Point mutations in a minibinder against a Fusarium oxysporum hydrolase

The target was an AB hydrolase-1 domain-containing protein from Fusarium oxysporum.

Target sequence: MDLSKLTKKTLEVSRGFNYTYYTSPSQGSKPTLILIHGWPDTAKLWAGLINDYLVPHGYGVVALDCLGYGGTSKPTNLKAYAWNHMTADAIKILDAEKLSTVISVGHDWGSAMC

Starting minibinder, 69 residues: PPDGNFLIVQRLDKDGNPLGFGVRIPYDTSLDAALEGLRRLLPYFADPDAKASDVENDPEIQRRLRALQ

The two are predicted to dock like this:
Amino acid sequence: MDLSKLTKKTLEVSRGFNYTYYTSPSQGSKPTLILIHGWPDTAKLWAGLINDYLVPHGYGVVALDCLGYGGTSKPTNLKAYAWNHMTADAIKILDAEKLSTVISVGHDWGSAMC
Amino acid sequence: PPDGNFLIVQRLDKDGNPLGFGVRIPYDTSLDAALEGLRRLLPYFADPDAKASDVENDPEIQRRLRALQ
Repeated sequence: MDLSKLTKKTLEVSRGFNYTYYTSPSQGSKPTLILIHGWPDTAKLWAGLINDYLVPHGYGVVALDCLGYGGTSKPTNLKAYAWNHMTADAIKILDAEKLSTVISVGHDWGSAMC
Repeated sequence: PPDGNFLIVQRLDKDGNPLGFGVRIPYDTSLDAALEGLRRLLPYFADPDAKASDVENDPEIQRRLRALQ
């Protein structure tokens, strides 16, 4: 299973890093989920959930490749990975997608960003 | 890897602040089983009137959560 049915996007956040994420719009009044993977995964962790449930039931999706993973920037400075900075990056992605209220789902390290 | 395997589900506003309740889904060995439990929870998070007691009183959710441990 993969994310090929989602729209792959990139966004340069204000800290200068480029995030890769995968989106699908919500249908009707369904909410959008932001999916935040953990170590050592990528957004592909969620592929089964997205393809078999979320999209068919009309939920919106924003699945991140977190900083340091997948198609997102991989800085070597450990201070880049402070939770508050990465949370702010995720909010910028939500702003770019014009989303407000979302359901966040975090796995492993990703749960700390929730 | 961090201690224990779990999913966190939480509705957030645009600034990242929590709205309503959140759920922690601990699991032992099967992420796929935990994700199936998550699917059962999503209608509660999609319903702005849902309360934590509604989730606590849903016997199917509670059975699935127990099975993940």

All structures and binding outcomes here were predicted from modelled interfaces, and none was measured.

The first mutant put methionine in place of Gly4, a binder loop residue with no steady target contact. The predicted grip on the target was thereby greatly loosened, and the starting design remained the incumbent. The mutant could not be placed reliably on the target, so there were no contacts to explain the loss.

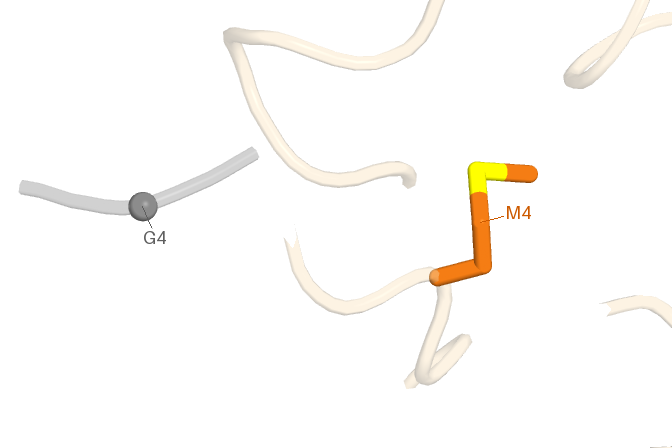
Methionine (orange) in place of binder Gly4 (gray), with the mutant laid onto the earlier pose and no target residue, elsewhere blue, near enough to draw. These views use one predicted model apiece and draw its polar contacts as dashes; the discussion ignores those that don't recur across predictions.

Next came glycine in place of Leu12, on the binder's first strand, where the leucine paired its backbone with target Val102 and rested against target Ser104. With this mutation, the modelled hold weakened sharply. The backbone hydrogen bond survived, but the packing against Ser104 was gone. Backbone pairing alone was apparently not enough, and glycine's flexibility may also have destabilized the strand.

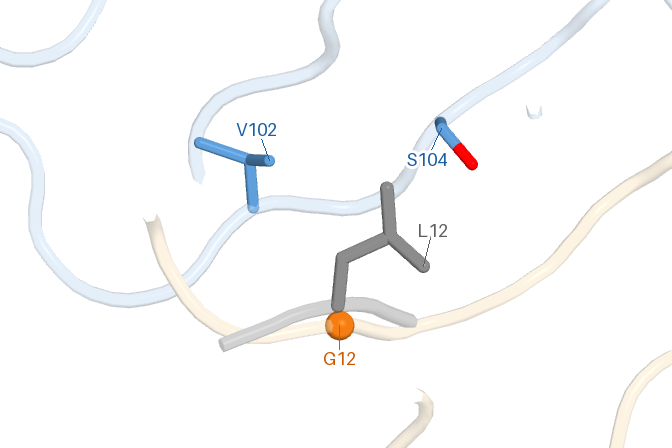
Glycine in place of binder Leu12, beside target Val102 and Ser104.

Phenylalanine was then tried in place of Ala46, which sat on the binder's first helix against target Pro31. This seemed to hurt predicted binding badly. No dependable binding mode emerged, but a plausible reading is that the helix ran too close to the target loop to accommodate a ring where a methyl group had been.

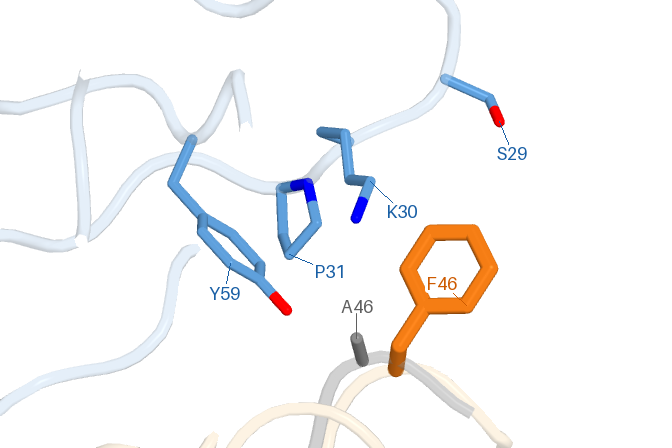
Phenylalanine in place of binder Ala46, with target Ser29, Lys30, Pro31 and Tyr59.

One position earlier, the binder received tryptophan in place of Phe45, whose ring lay against target Ile103. With this mutation applied, binding was expected to be greatly reduced. The geometry of the complex became uncertain. Since both residues are aromatic, the likely trouble was the size or shape of the indole against the target strand.

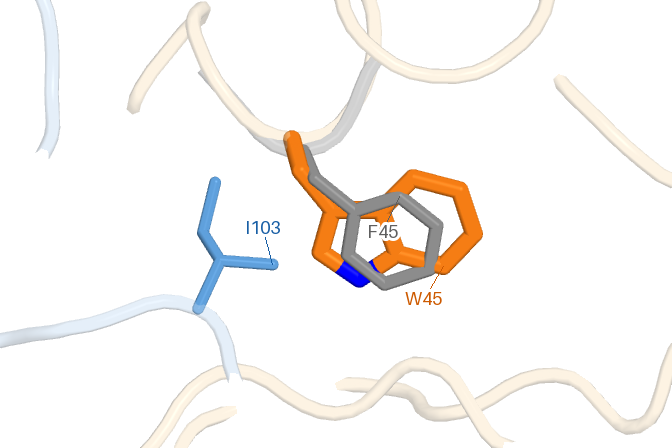
Tryptophan in place of binder Phe45, next to target Ile103.

The following mutant had glutamate in place of Asp15, a binder loop residue that only grazed target Ile91. It left the computed hold about where it was, and the incumbent stayed. Glutamate brushed Ile91 just as lightly, as one might expect when the same charge is moved a little at the rim of an interface.

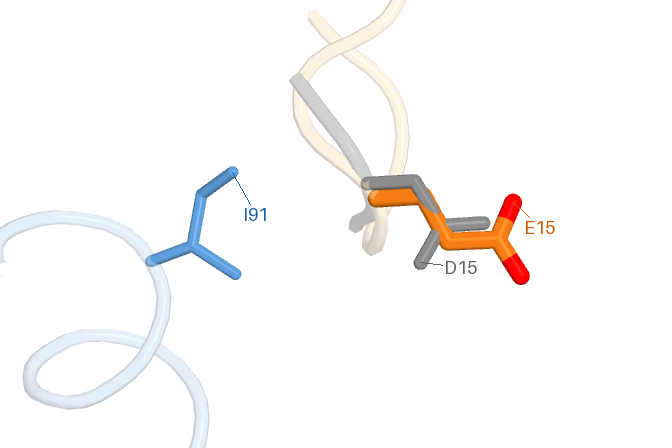
Glutamate in place of binder Asp15, near target Ile91.

On the binder's first strand, lysine went in place of Ile8, which shared a backbone hydrogen bond with target Gly106 and leaned on target Ser111. Next to the incumbent, this mutant was predicted to bind about equally well, and it was not kept. Both contacts persisted. The hydrogen bond needed no particular side chain, and the aliphatic stem of lysine probably stood in for isoleucine.

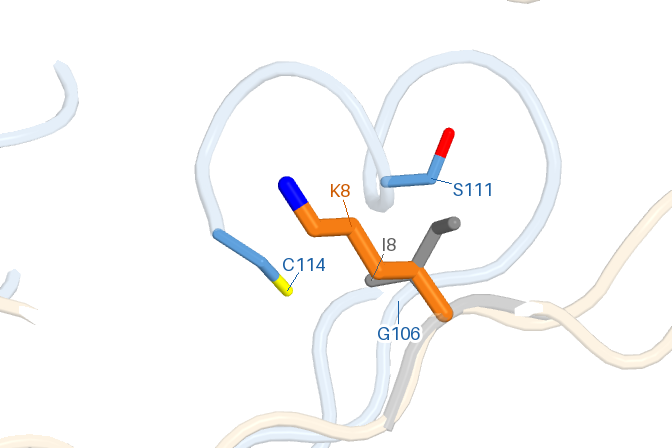
Lysine in place of binder Ile8, with target Gly106, Ser111 and Cys114.

The binder was next altered by glutamine in place of Leu7, the adjacent strand residue, which nestled against target Trp46 and His107. Its modelled grip became far looser, and no trustworthy arrangement of the two chains was found. Neighbouring side chains on a strand point in opposite directions and can have very different needs. This one probably required a nonpolar group of leucine's shape against the target's rings.

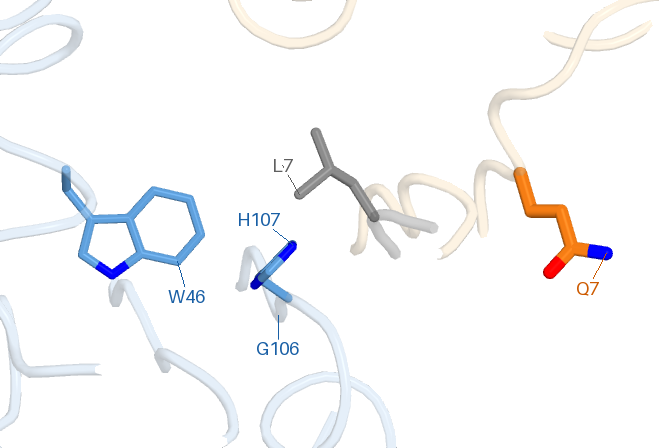
Glutamine in place of binder Leu7, laid onto the earlier pose with target Trp46, Gly106 and His107.

Methionine in place of Leu35 changed a residue of the binder's first helix that also touched target Trp46. The predicted hold was essentially unchanged, and the leucine was retained. Methionine kept Trp46 and reached target Leu49 as well, while binder Arg39 lost its backbone hydrogen bond to target Tyr53. The gain and loss may have cancelled, or both may have been minor.

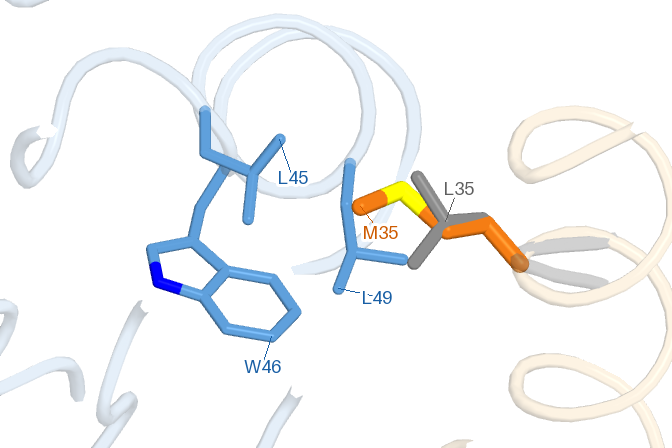
Methionine in place of binder Leu35, among target Leu45, Trp46 and Leu49.

A turn further along that helix, tryptophan was put in place of Leu38, which contacted target Val105. The change appeared very damaging to modelled binding. The mutant had no well-defined position on the target, and the simplest inference is that the indole was too bulky to fit between the binder helix and the target strand.

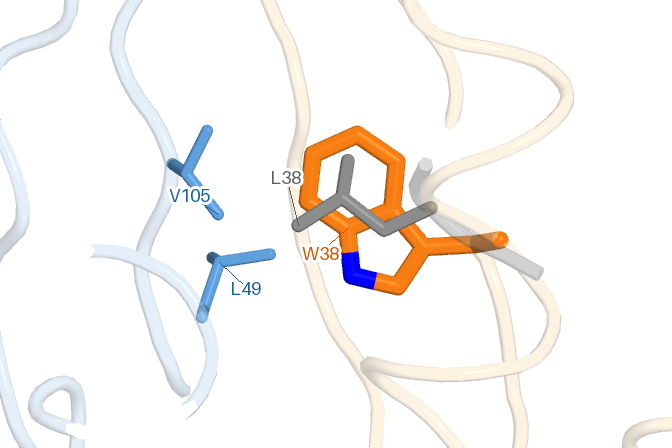
Tryptophan in place of binder Leu38, with target Leu49 and Val105.

The same binder site, facing target Val105, was then given isoleucine in place of Leu38. With this mutation applied, predicted binding was roughly maintained, and the incumbent stood. Isoleucine only skimmed Val105, binder Leu42 picked up target Tyr59, and binder Leu7 lost its contact with target Trp46. Taken with the tryptophan result, this suggested that the site could absorb different branching more easily than extra volume.

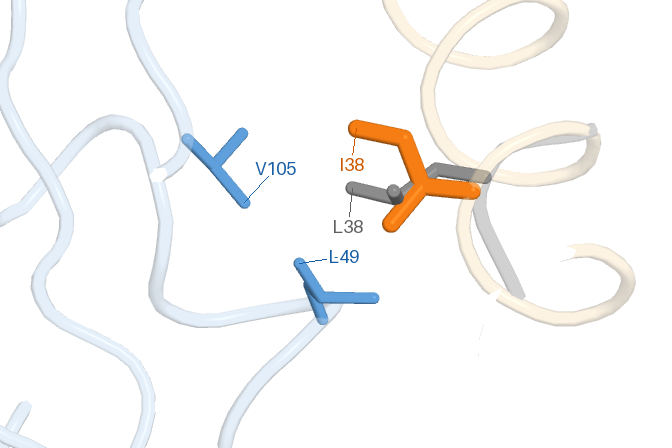
Isoleucine in place of binder Leu38, with target Leu49 and Val105.

The next mutant carried alanine in place of Gly37, a residue of the binder's first helix with no lasting target contact. This left the predicted hold tighter than the incumbent's, and the mutant became the new incumbent. Alanine made no steady contact either, so direct interactions did not explain the gain. Alanine favors helix much more than glycine does, and it may have steadied the segment that presented binder Leu35, Leu38 and Leu42 to the target.

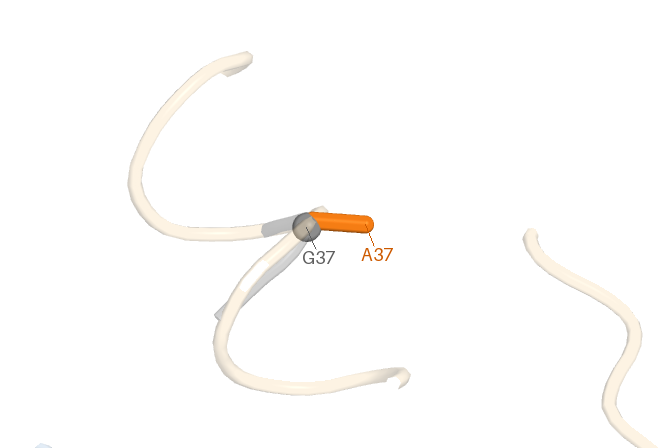
Alanine in place of binder Gly37, with no target residue close enough to draw.

With Ala37 carried forward, lysine was tried in place of Asp49, a binder loop residue that did not steadily engage the target. Next to the incumbent, the mutant was computed to bind about equally well, and it was set aside. Lysine found no regular partner either, which probably explained why reversing the charge mattered so little.

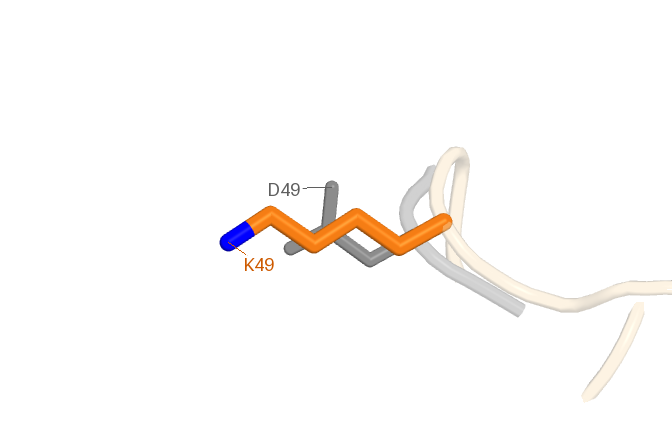
Lysine in place of binder Asp49, with no target residue within drawing range.

Another binder loop was altered by arginine in place of Asp28, which likewise lacked a persistent target contact. The predicted grip was thereby kept much as it was, and the aspartate stayed. Despite its longer reach, arginine formed no stable contact with the target and presumably remained in solvent.

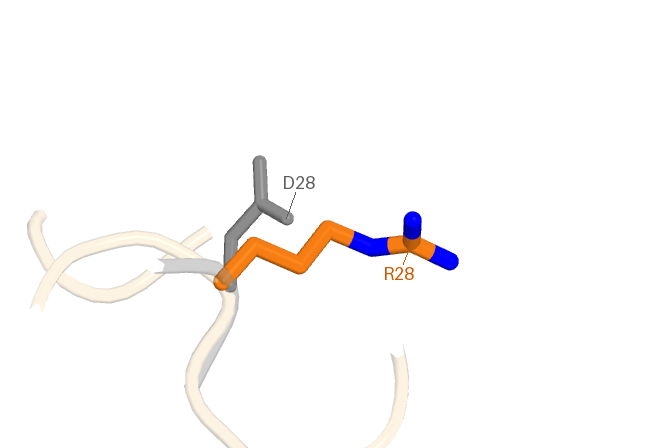
Arginine in place of binder Asp28, with no target residue near enough to show.

Histidine then went in place of Leu7, the binder strand residue lying against target Trp46 and His107. With this mutation, the modelled hold loosened drastically. As with glutamine, the binder could not be positioned with any confidence. A ring did not make up for the lost leucine, and both results pointed to a need for aliphatic packing here.

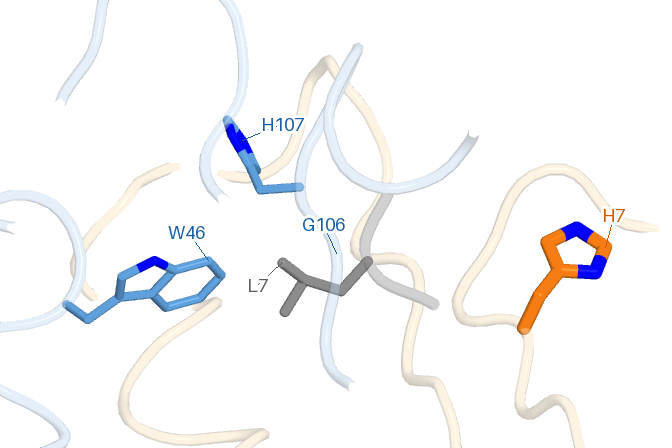
Histidine in place of binder Leu7, laid onto the earlier pose with target Trp46, Gly106 and His107.

Histidine was also tried in place of Gly4, in the binder's N-terminal loop, which in the incumbent made glancing contact with target Asp108. It looked neutral for predicted binding and was not adopted. The histidine hydrogen-bonded to Asp108 and packed against both that residue and target Trp109, gains perhaps offset by the cost of ordering a loop. Glycine was evidently not essential here, so the earlier loss probably reflected something particular to methionine, or to the design before it had Ala37.

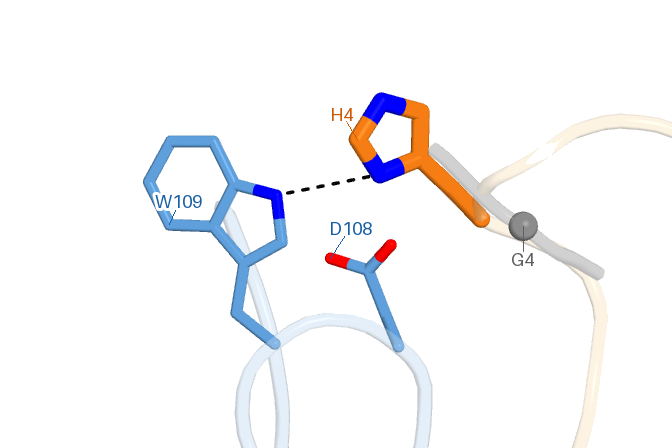
Histidine in place of binder Gly4, beside target Asp108 and Trp109.

Back on the binder's first helix, phenylalanine went in place of Leu42, which sat against target Leu33 and Tyr53. With this mutation applied, expected binding was reduced, and the incumbent was kept. The ring retained those partners and added target Leu49, Leu54, Tyr59 and Val105, so the contacts alone did not account for the decline. It may have crowded this hydrophobic pocket, touching more residues while fitting less well.

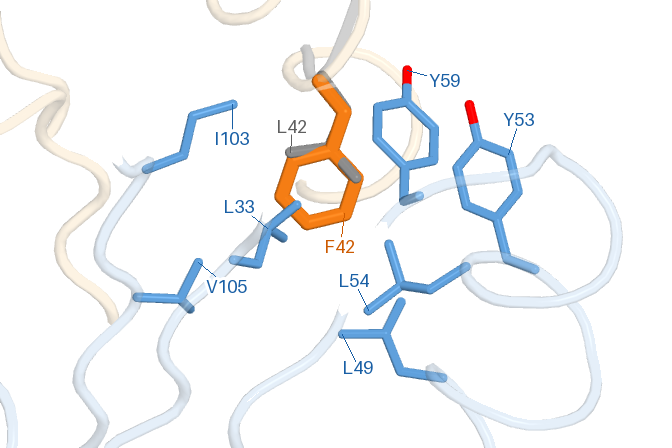
Phenylalanine in place of binder Leu42, among target Leu33, Leu49, Tyr53, Leu54, Tyr59, Ile103 and Val105.

Tyrosine in place of Arg39 changed a binder helix residue that lay against target Tyr53 and made a backbone hydrogen bond to it. This left the computed hold about as it was, and the arginine was retained. Tyrosine kept the Tyr53 packing, reached target His57 and Tyr59, and traded the old hydrogen bond for one to His57. Meanwhile binder Leu35 and Leu38 gained contact with target Leu49, and binder Leu42 exchanged target Tyr53 for Tyr59. The patch seemed to have found an alternative packing of similar quality.

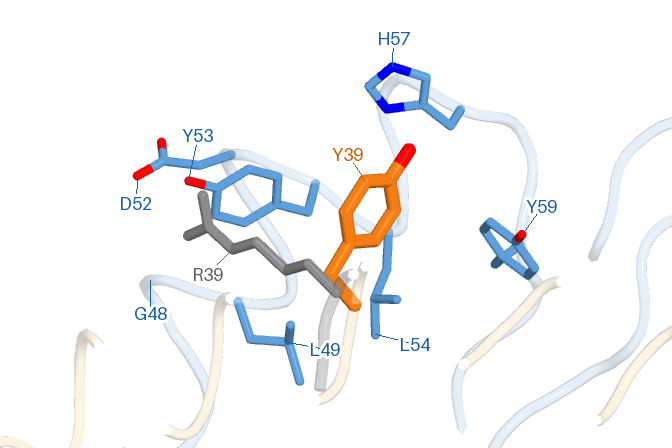
Tyrosine in place of binder Arg39, with target residues including Leu49, Tyr53, His57 and Tyr59.

At the binder's N-terminus, glycine was put in place of Pro1, which had rested on target Trp39. Next to the incumbent, this mutant was predicted to bind better, and it took over. Glycine gave up the Trp39 contact and made a backbone hydrogen bond to target Asp108. Removing the proline ring probably freed the end of the chain to turn toward the aspartate, whose negative charge would also suit a terminal amino group.

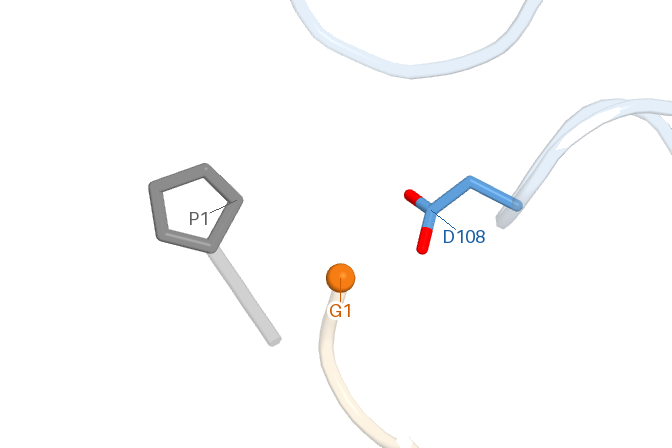
Glycine in place of binder Pro1, near target Asp108, with the old binder laid onto the new pose.

The binder, now carrying Gly1 and Ala37, was again altered by lysine in place of Asp49, a loop residue still without a steady target contact. Its predicted grip stayed about the same, and the mutation was not kept. Lysine again found no lasting partner, supporting the view that the charge there had little bearing on the interface.

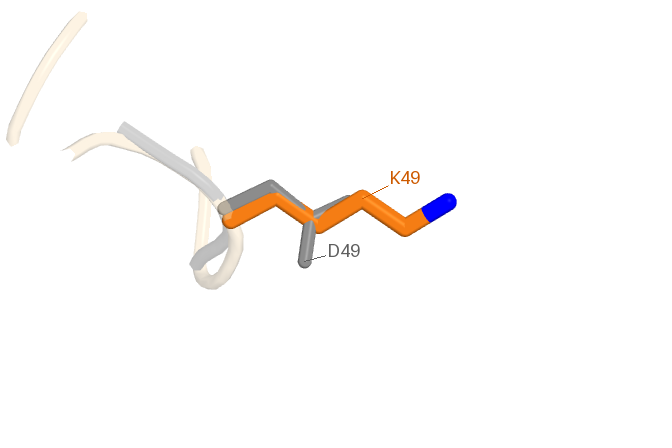
Lysine in place of binder Asp49, with no target residue close enough to appear.

The best design overall therefore had glycine in place of Pro1 and alanine in place of Gly37. It was predicted to bind far better than the starting design, and its interface was modelled with confidence. That interface included a backbone hydrogen bond between binder Phe6 and target Asp108 that had been absent at the start.

Final sequence: GPDGNFLIVQRLDKDGNPLGFGVRIPYDTSLDAALEALRRLLPYFADPDAKASDVENDPEIQRRLRALQ

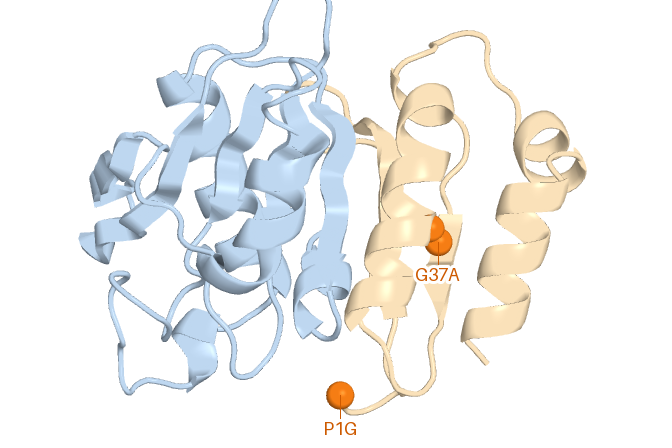
The final complex, with the target pale blue, the binder pale orange and the side chains that differ from the start as orange spheres.

Taken together, the predictions favored a binder that paired a strand with the target's backbone, with binder Phe6, Ile8, Gln10 and Leu12, and Lys14 in the following loop, bonded to target Asp108, Gly106, Ser104, Val102 and Ser100, respectively. Along that binder strand, position 8 accepted isoleucine or lysine. Position 7 favored leucine over polar side chains against target Trp46 and His107, and position 12 favored leucine over glycine against target Ser104. Binder Tyr27 also hydrogen-bonded to target His107, although it was never varied.

The binder's first helix carried most of the remaining interface, and there the models preferred hydrophobic side chains of closely matched size. These were leucine or methionine at 35 against target Trp46, leucine or isoleucine at 38 by target Val105, leucine at 42 against target Leu33 and Tyr53, phenylalanine at 45 on target Ile103, and alanine at 46 on target Pro31. Arginine and tyrosine served about equally at 39, beside target Tyr53.

The predictions argued against bulkier aromatic replacements at binder positions 38, 42, 45 and 46, and against methionine at 4. They were indifferent to charge reversal at loop positions 28 and 49, and extra contacts alone did not improve them. What they favored was leaving the hydrophobic face intact, with a helix-forming alanine at binder position 37 and a flexible N-terminal glycine able to reach target Asp108.